The target is protein ThiJ from Gammaproteobacteria, or a portion of it: MSVSALVCLAPGSEETEAVTTIDILVRAGINVTTASVASDGALEIVCSRGVRLLADTRLVDVADQKFDVVVLPGGIKGAECFRDSPLLVATVEQTHKEGRLVAAICASPL

The starting design is a 71-residue minibinder: GRHAIPFNISDGKMLLIVLADSVEEVREILRENGVDPNVDDSELSKPVVLFSTLDKNGKWRPDRIFKVPDD

In silico complex, binder last:
Amino acid sequence: MSVSALVCLAPGSEETEAVTTIDILVRAGINVTTASVASDGALEIVCSRGVRLLADTRLVDVADQKFDVVVLPGGIKGAECFRDSPLLVATVEQTHKEGRLVAAICASPL
Amino acid sequence: GRHAIPFNISDGKMLLIVLADSVEEVREILRENGVDPNVDDSELSKPVVLFSTLDKNGKWRPDRIFKVPDD
Repeated sequence: MSVSALVCLAPGSEETEAVTTIDILVRAGINVTTASVASDGALEIVCSRGVRLLADTRLVDVADQKFDVVVLPGGIKGAECFRDSPLLVATVEQTHKEGRLVAAICASPL
Repeated sequence: GRHAIPFNISDGKMLLIVLADSVEEVREILRENGVDPNVDDSELSKPVVLFSTLDKNGKWRPDRIFKVPDD
């Protein structure tokens, strides 16, 4: 059984983290869906350094689906958008509550 | 090049995305990130996706490893 991952993208997300994570997860056989968390519903996300990414879907359109892991890339403005999205906060809470994984970049050792 | 993207997961879990030029470098990156590098060579690849759990001694132990196939 393959693993499903939801990778959230917001204006100002760190594009290198996001794209590298997507690339490697897909190559590892994990089913990746990218979801825009932009407040205006736009699928095109302008990342922290100006790279434009086109998300597969809006978060609202997959919010009722269960993903084995929800991935939140870094980027200061992207993280602010994540924090300020009631739907994403609810998604994260439900994922955690059901014993599934929420994976977020934070101040961790490298 | 060598690179690691650690994601902290609640409840003492971590997702680690590892990029390296060799399996030997993968082990070095695991060690640098506090993850037990004692993983069989057949379970590793470059790159690799690794889920780890924090044990009672504060050490990260791999519990699910997703290899990236050659080609």

The site on the target has two parts. A helix and the loop after it present E17, T20, T21, D23, I24, L25, R27, A28 and I30. Beside them lies a hydrophobic, mostly strand surface that includes V3, V71 and L101 to I105, with H96 nearby.

Every structure and effect described here is computed, and none has been confirmed by experiment. Each step makes one mutation in the template, meaning the best binder so far. The first template is the starting design, which cannot be placed reliably on the target.

Is the V68E variant worth pursuing for binding? No, it is predicted to bind worse. The mutation puts a charge in a binder loop, but neither version has a dependable position on the target, so contacts cannot explain the difference. The template stays as it is.

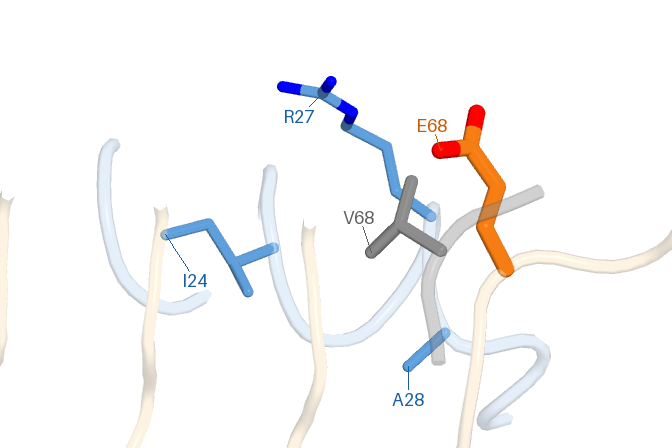
V68E is shown near target I24, R27 and A28, with the old side chain gray, the new one orange and target residues blue. In every panel, a dashed line is a polar contact in that particular model; the text goes by what most predictions agree on, which may be fewer bonds.

Is complex formation favoured or disfavoured by L19Q? Strongly favoured, in the prediction. The binder now takes up a definite position, with Q19 on its second strand lying against target I24. Glutamine can touch a hydrophobic neighbour while offering its amide to water, which may suit a partly exposed spot better than leucine does. This variant becomes the template.

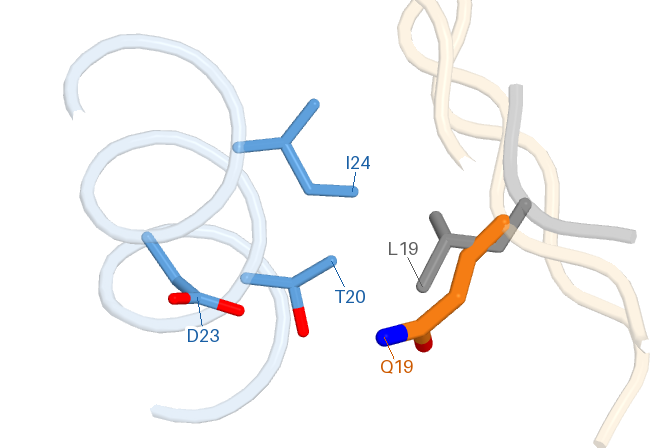
L19Q is shown with target T20, D23 and I24.

Should we expect D63E to keep, gain or lose binding? It is expected to lose binding. Neither acid makes a lasting contact with the target from this place on the fourth strand. Binder I9 picks up target V102, but that does not account for a loss. D63 stays.

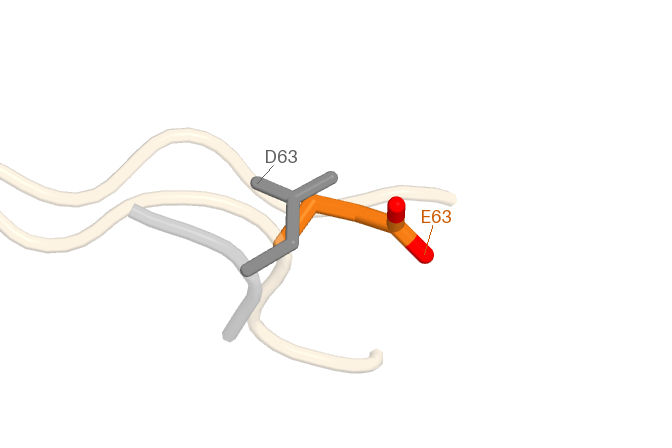
D63E is shown with no target residue close enough to draw.

Is I17E worth pursuing? No, its predicted binding is far worse. In the template, I17 on the second strand nestles against T21, I24 and L25 of the target helix. With glutamate, the binder has no reliable placement, probably because burying a charge against this largely nonpolar patch is costly. I17 stays.

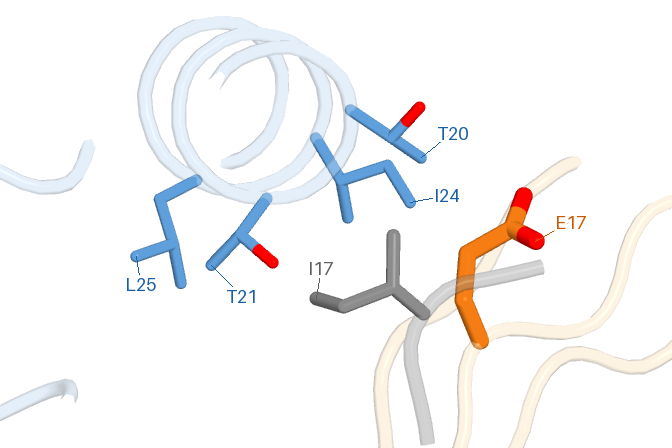
I17E is shown with target T20, T21, I24 and L25.

Does F66Y favour or disfavour the complex? It is predicted to favour it. Both rings reach from the fourth strand to target V3 and I30, so the contacts leave the gain unexplained. One possibility is that the hydroxyl suits a ring edge exposed to water. Y66 joins Q19 in the template.

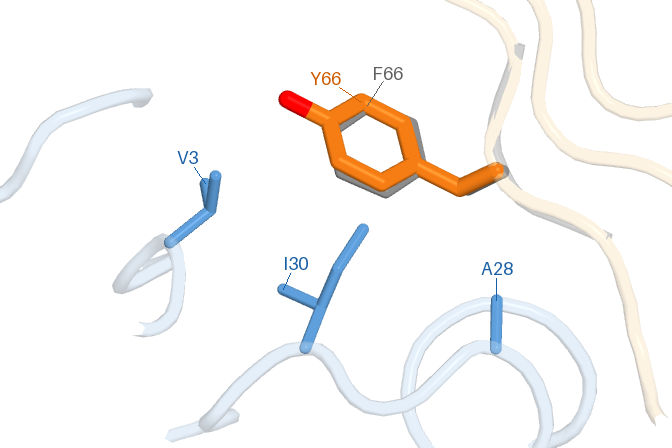
F66Y is shown with target V3, A28 and I30.

Is F7L likely to keep, gain or lose binding? A large loss is predicted. F7, on the binder's first strand, spans both parts of the site, touching target T21, V71, A103, A104 and I105. The leucine variant finds no convincing fit, which suggests that this pocket needs the ring's size and shape as well as its hydrophobicity. F7 stays.

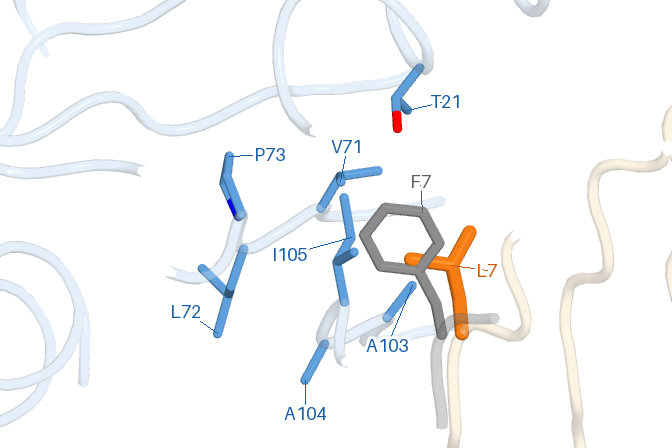
F7L is shown among target residues including T21, V71, A103, A104 and I105.

Is P47D worth taking further? Yes, it is predicted to bind better. Proline on the third strand rests against target I24 and R27. Aspartate keeps the I24 contact and forms a salt bridge with R27, a plausible source of the gain. Meanwhile, binder V49 shifts from target A28 to I30, and binder K46 comes close to the similarly charged R27. The template is now L19Q+F66Y+P47D.

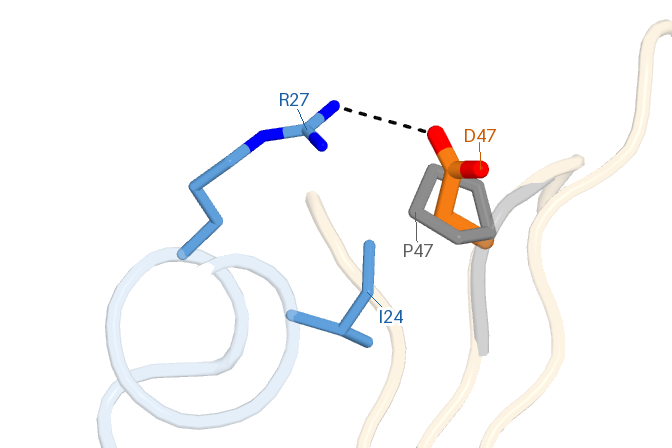
P47D is shown with target I24 and R27.

Is complex formation favoured or disfavoured by K56E? Neither, as the prediction is about the same. This loop position has no stable contact with the target whichever charge it carries. Elsewhere, binder P6 gains target C106 while binder I9 loses target V102. The template keeps K56.

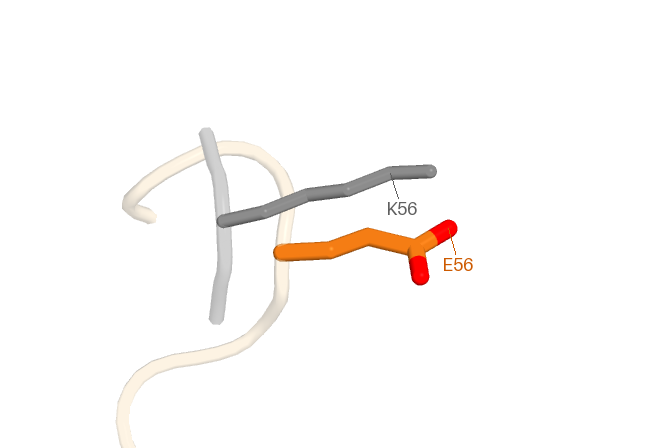
K56E is shown with no target residue within drawing range.

Would L15G keep, gain or lose binding? It is expected to lose a great deal. L15 on the second strand contacts target A103, and with glycine the binder's position becomes uncertain. Removing the side chain may leave a gap at the interface, and glycine may also loosen the strand. L15 stays.

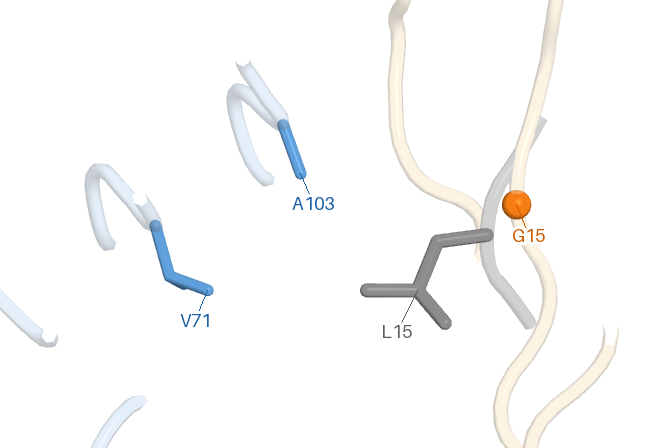
L15G is shown with target V71 and A103.

Is D47M worth pursuing for binding? No, it is predicted to bind far worse. Methionine cannot replace the salt bridge from D47 to target R27, and no reliable complex emerges. The earlier proline held a position without that bridge, so a long, flexible hydrophobic chain may bring a cost of its own. D47 stays.

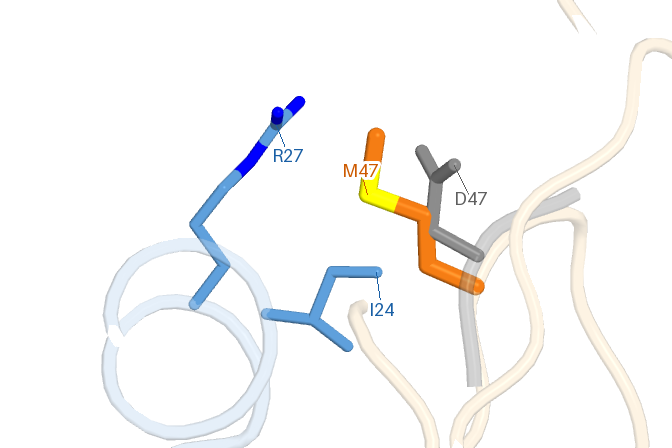
D47M is shown with target I24 and R27.

On the current template, does V68E favour or disfavour the complex? The prediction strongly disfavours it. Binder V68 lies against target R27 and A28. Glutamate still touches R27 and adds a salt bridge to it, but gives up A28. Binder V49 regains target A28, while binder I9 loses target V102. The new bridge apparently cannot make up for valine's nonpolar fit, so V68 stays.

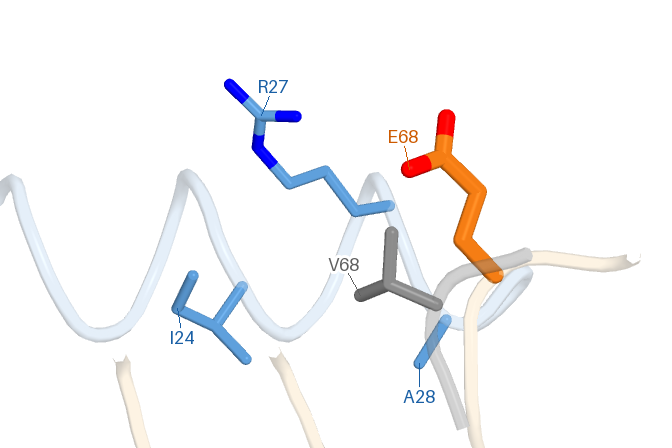
V68E is shown with target I24, R27 and A28.

Should we expect Q19M to keep, gain or lose binding? Expect a large loss. Methionine retains glutamine's contact with target I24 and adds T20, and binder K13 reaches target L101. However, binder I5 and V49 lose target E17 and I30 respectively, and binder K46 moves away from target R27. Taken with the original leucine, this suggests that position 19 prefers a polar tip. Q19 stays.

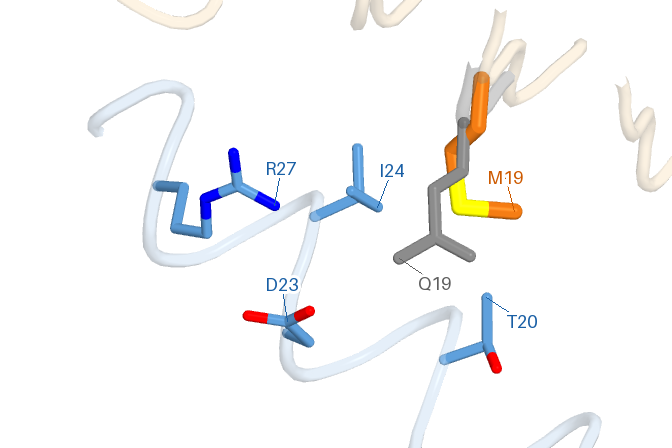
Q19M is shown with target T20, D23, I24 and R27.

Is L15Y worth taking further? No, its computed binding is far worse. Leucine sits against target A103, whereas the tyrosine variant cannot be placed with confidence. Since glycine also fares badly, the space seems to call for a medium-sized hydrophobic side chain. L15 stays.

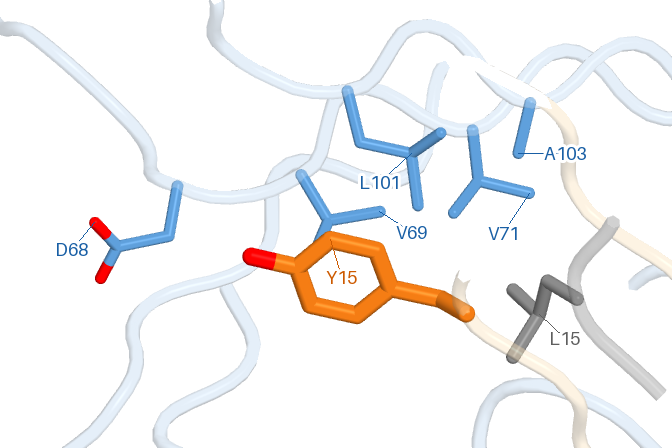
L15Y is shown with target D68, V69, V71, L101 and A103.

Is complex formation favoured or disfavoured by I9L? Strongly disfavoured, according to the prediction. From the first strand, both isomers touch target L101, V102 and A103, so the contacts offer no explanation. Isoleucine branches closer to the backbone, which may support the strand or fit this surface more closely. I9 stays.

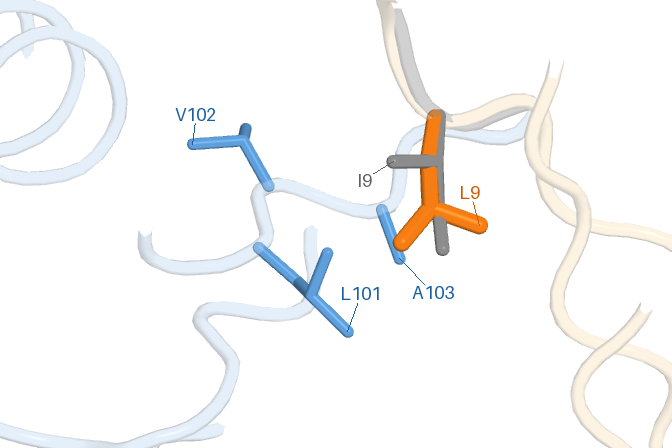
I9L is shown with target L101, V102 and A103.

Is I9T likely to keep, gain or lose binding? It is predicted to lose heavily. Threonine keeps target L101 and V102 but no longer reaches A103. Binder D11 settles against target H96, binder K13 touches target L101 and hydrogen-bonds to the G99 backbone, and binder K46 leaves target R27. Threonine branches as isoleucine does, so hydrophobic bulk seems to matter too. I9 stays.

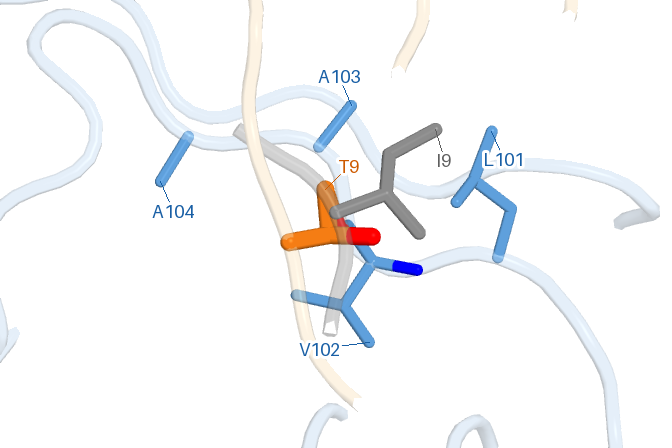
I9T is shown with target L101, V102, A103 and A104.

Is the reversion Q19L worth pursuing? No, it is predicted to bind far worse. Without glutamine against target I24, the binder again lacks a trustworthy position, even with Y66 and D47 present. This supports the inference that position 19 needs some polarity. Q19 stays.

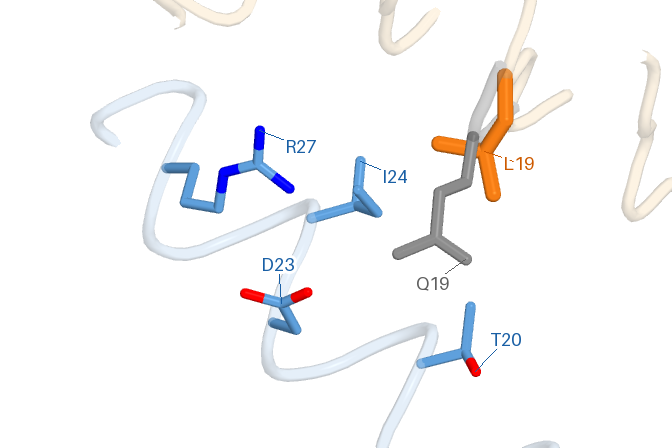
Q19L is shown with target T20, D23, I24 and R27.

Does I9R favour or disfavour the complex? The modelled complex is strongly disfavoured. Arginine holds none of isoleucine's contacts with target L101, V102 and A103. Binder D11 and K13 gain hydrogen bonds to target H96 and the G99 backbone respectively, but these do not compensate. A long, charged side chain probably has no place on this hydrophobic strand. I9 stays.

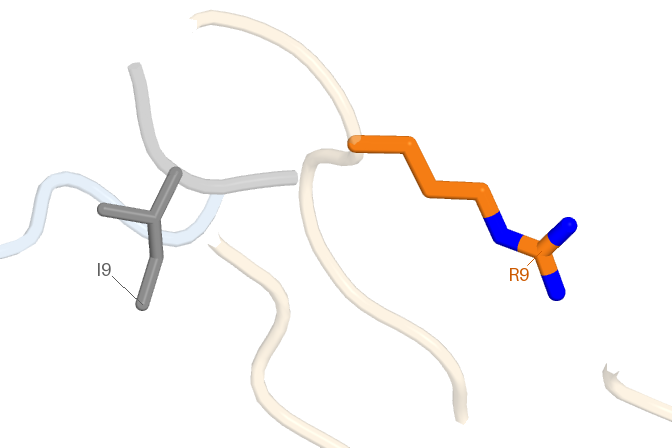
I9R is shown with the old binder laid onto the new pose and no target residue close enough to draw.

Would K67W keep, gain or lose binding? A large loss is predicted. Lysine and tryptophan alike only graze target A28 from the fourth strand. Binder I9 loses target V102 and binder K46 moves away from target R27, hinting at a wider shift, but the local contacts do not explain the drop. K67 stays.

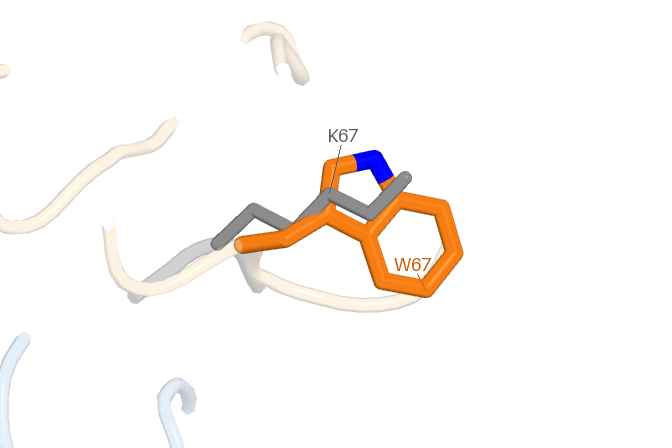
K67W is shown without target residues, as none is close enough to draw.

Is D11P worth pursuing for binding? No, the prediction is far worse. D11, in a binder loop, just brushes target H96, and proline makes no lasting contact. The neighbouring binder S10 also loses its hydrogen bond to H96, perhaps because proline's rigid backbone reshapes the loop. D11 stays.

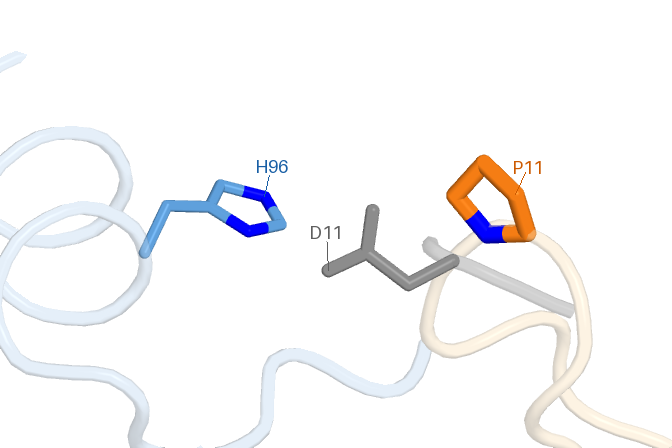
D11P is shown with target H96.

The best design overall is L19Q+F66Y+P47D, which has a confidently modelled interface and is predicted to bind far better than the start: GRHAIPFNISDGKMLLIVQADSVEEVREILRENGVDPNVDDSELSKDVVLFSTLDKNGKWRPDRIYKVPDD

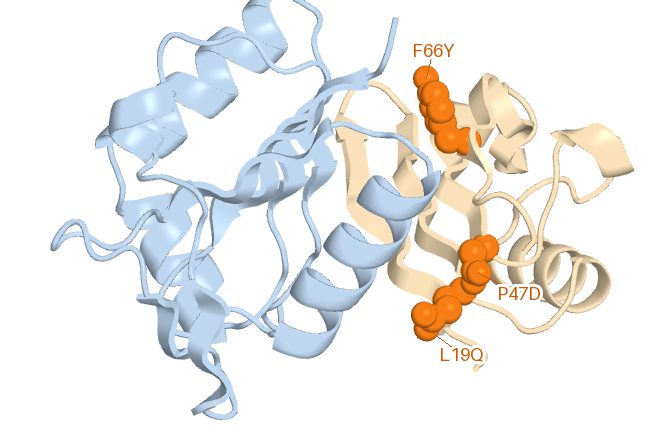
The whole final complex is shown with the target pale blue, the binder pale orange and the side chains of L19Q+F66Y+P47D as orange spheres.

Against this target, the predictions favour a binder that lays a closely fitted hydrophobic sheet across both parts of the site. The centre calls for an aromatic ring at binder position 7, isoleucine at 9 against target L101 to A103, a medium-sized hydrophobic residue at 15, and a nonpolar residue at 17 against the helix. Binder V49, F51 and V68 extend this surface, and binder H3 and I5 meet target T20. Binder N8 makes a backbone-to-backbone hydrogen bond with target A104, while binder S10 hydrogen-bonds to target H96.

Around that centre, the predictions favour well-placed polar groups: glutamine at 19 beside target I24, aspartate at 47 paired with target R27, and tyrosine at 66 against target V3 and I30. They disfavour the charges tried at 9, 17 and 68, leucine or methionine at 19, methionine at 47, tryptophan at 67 and proline at 11. They also argue against reshaping the side chains at 7, 9 and 15, where even exchanging isoleucine for leucine at 9 carries a large predicted cost.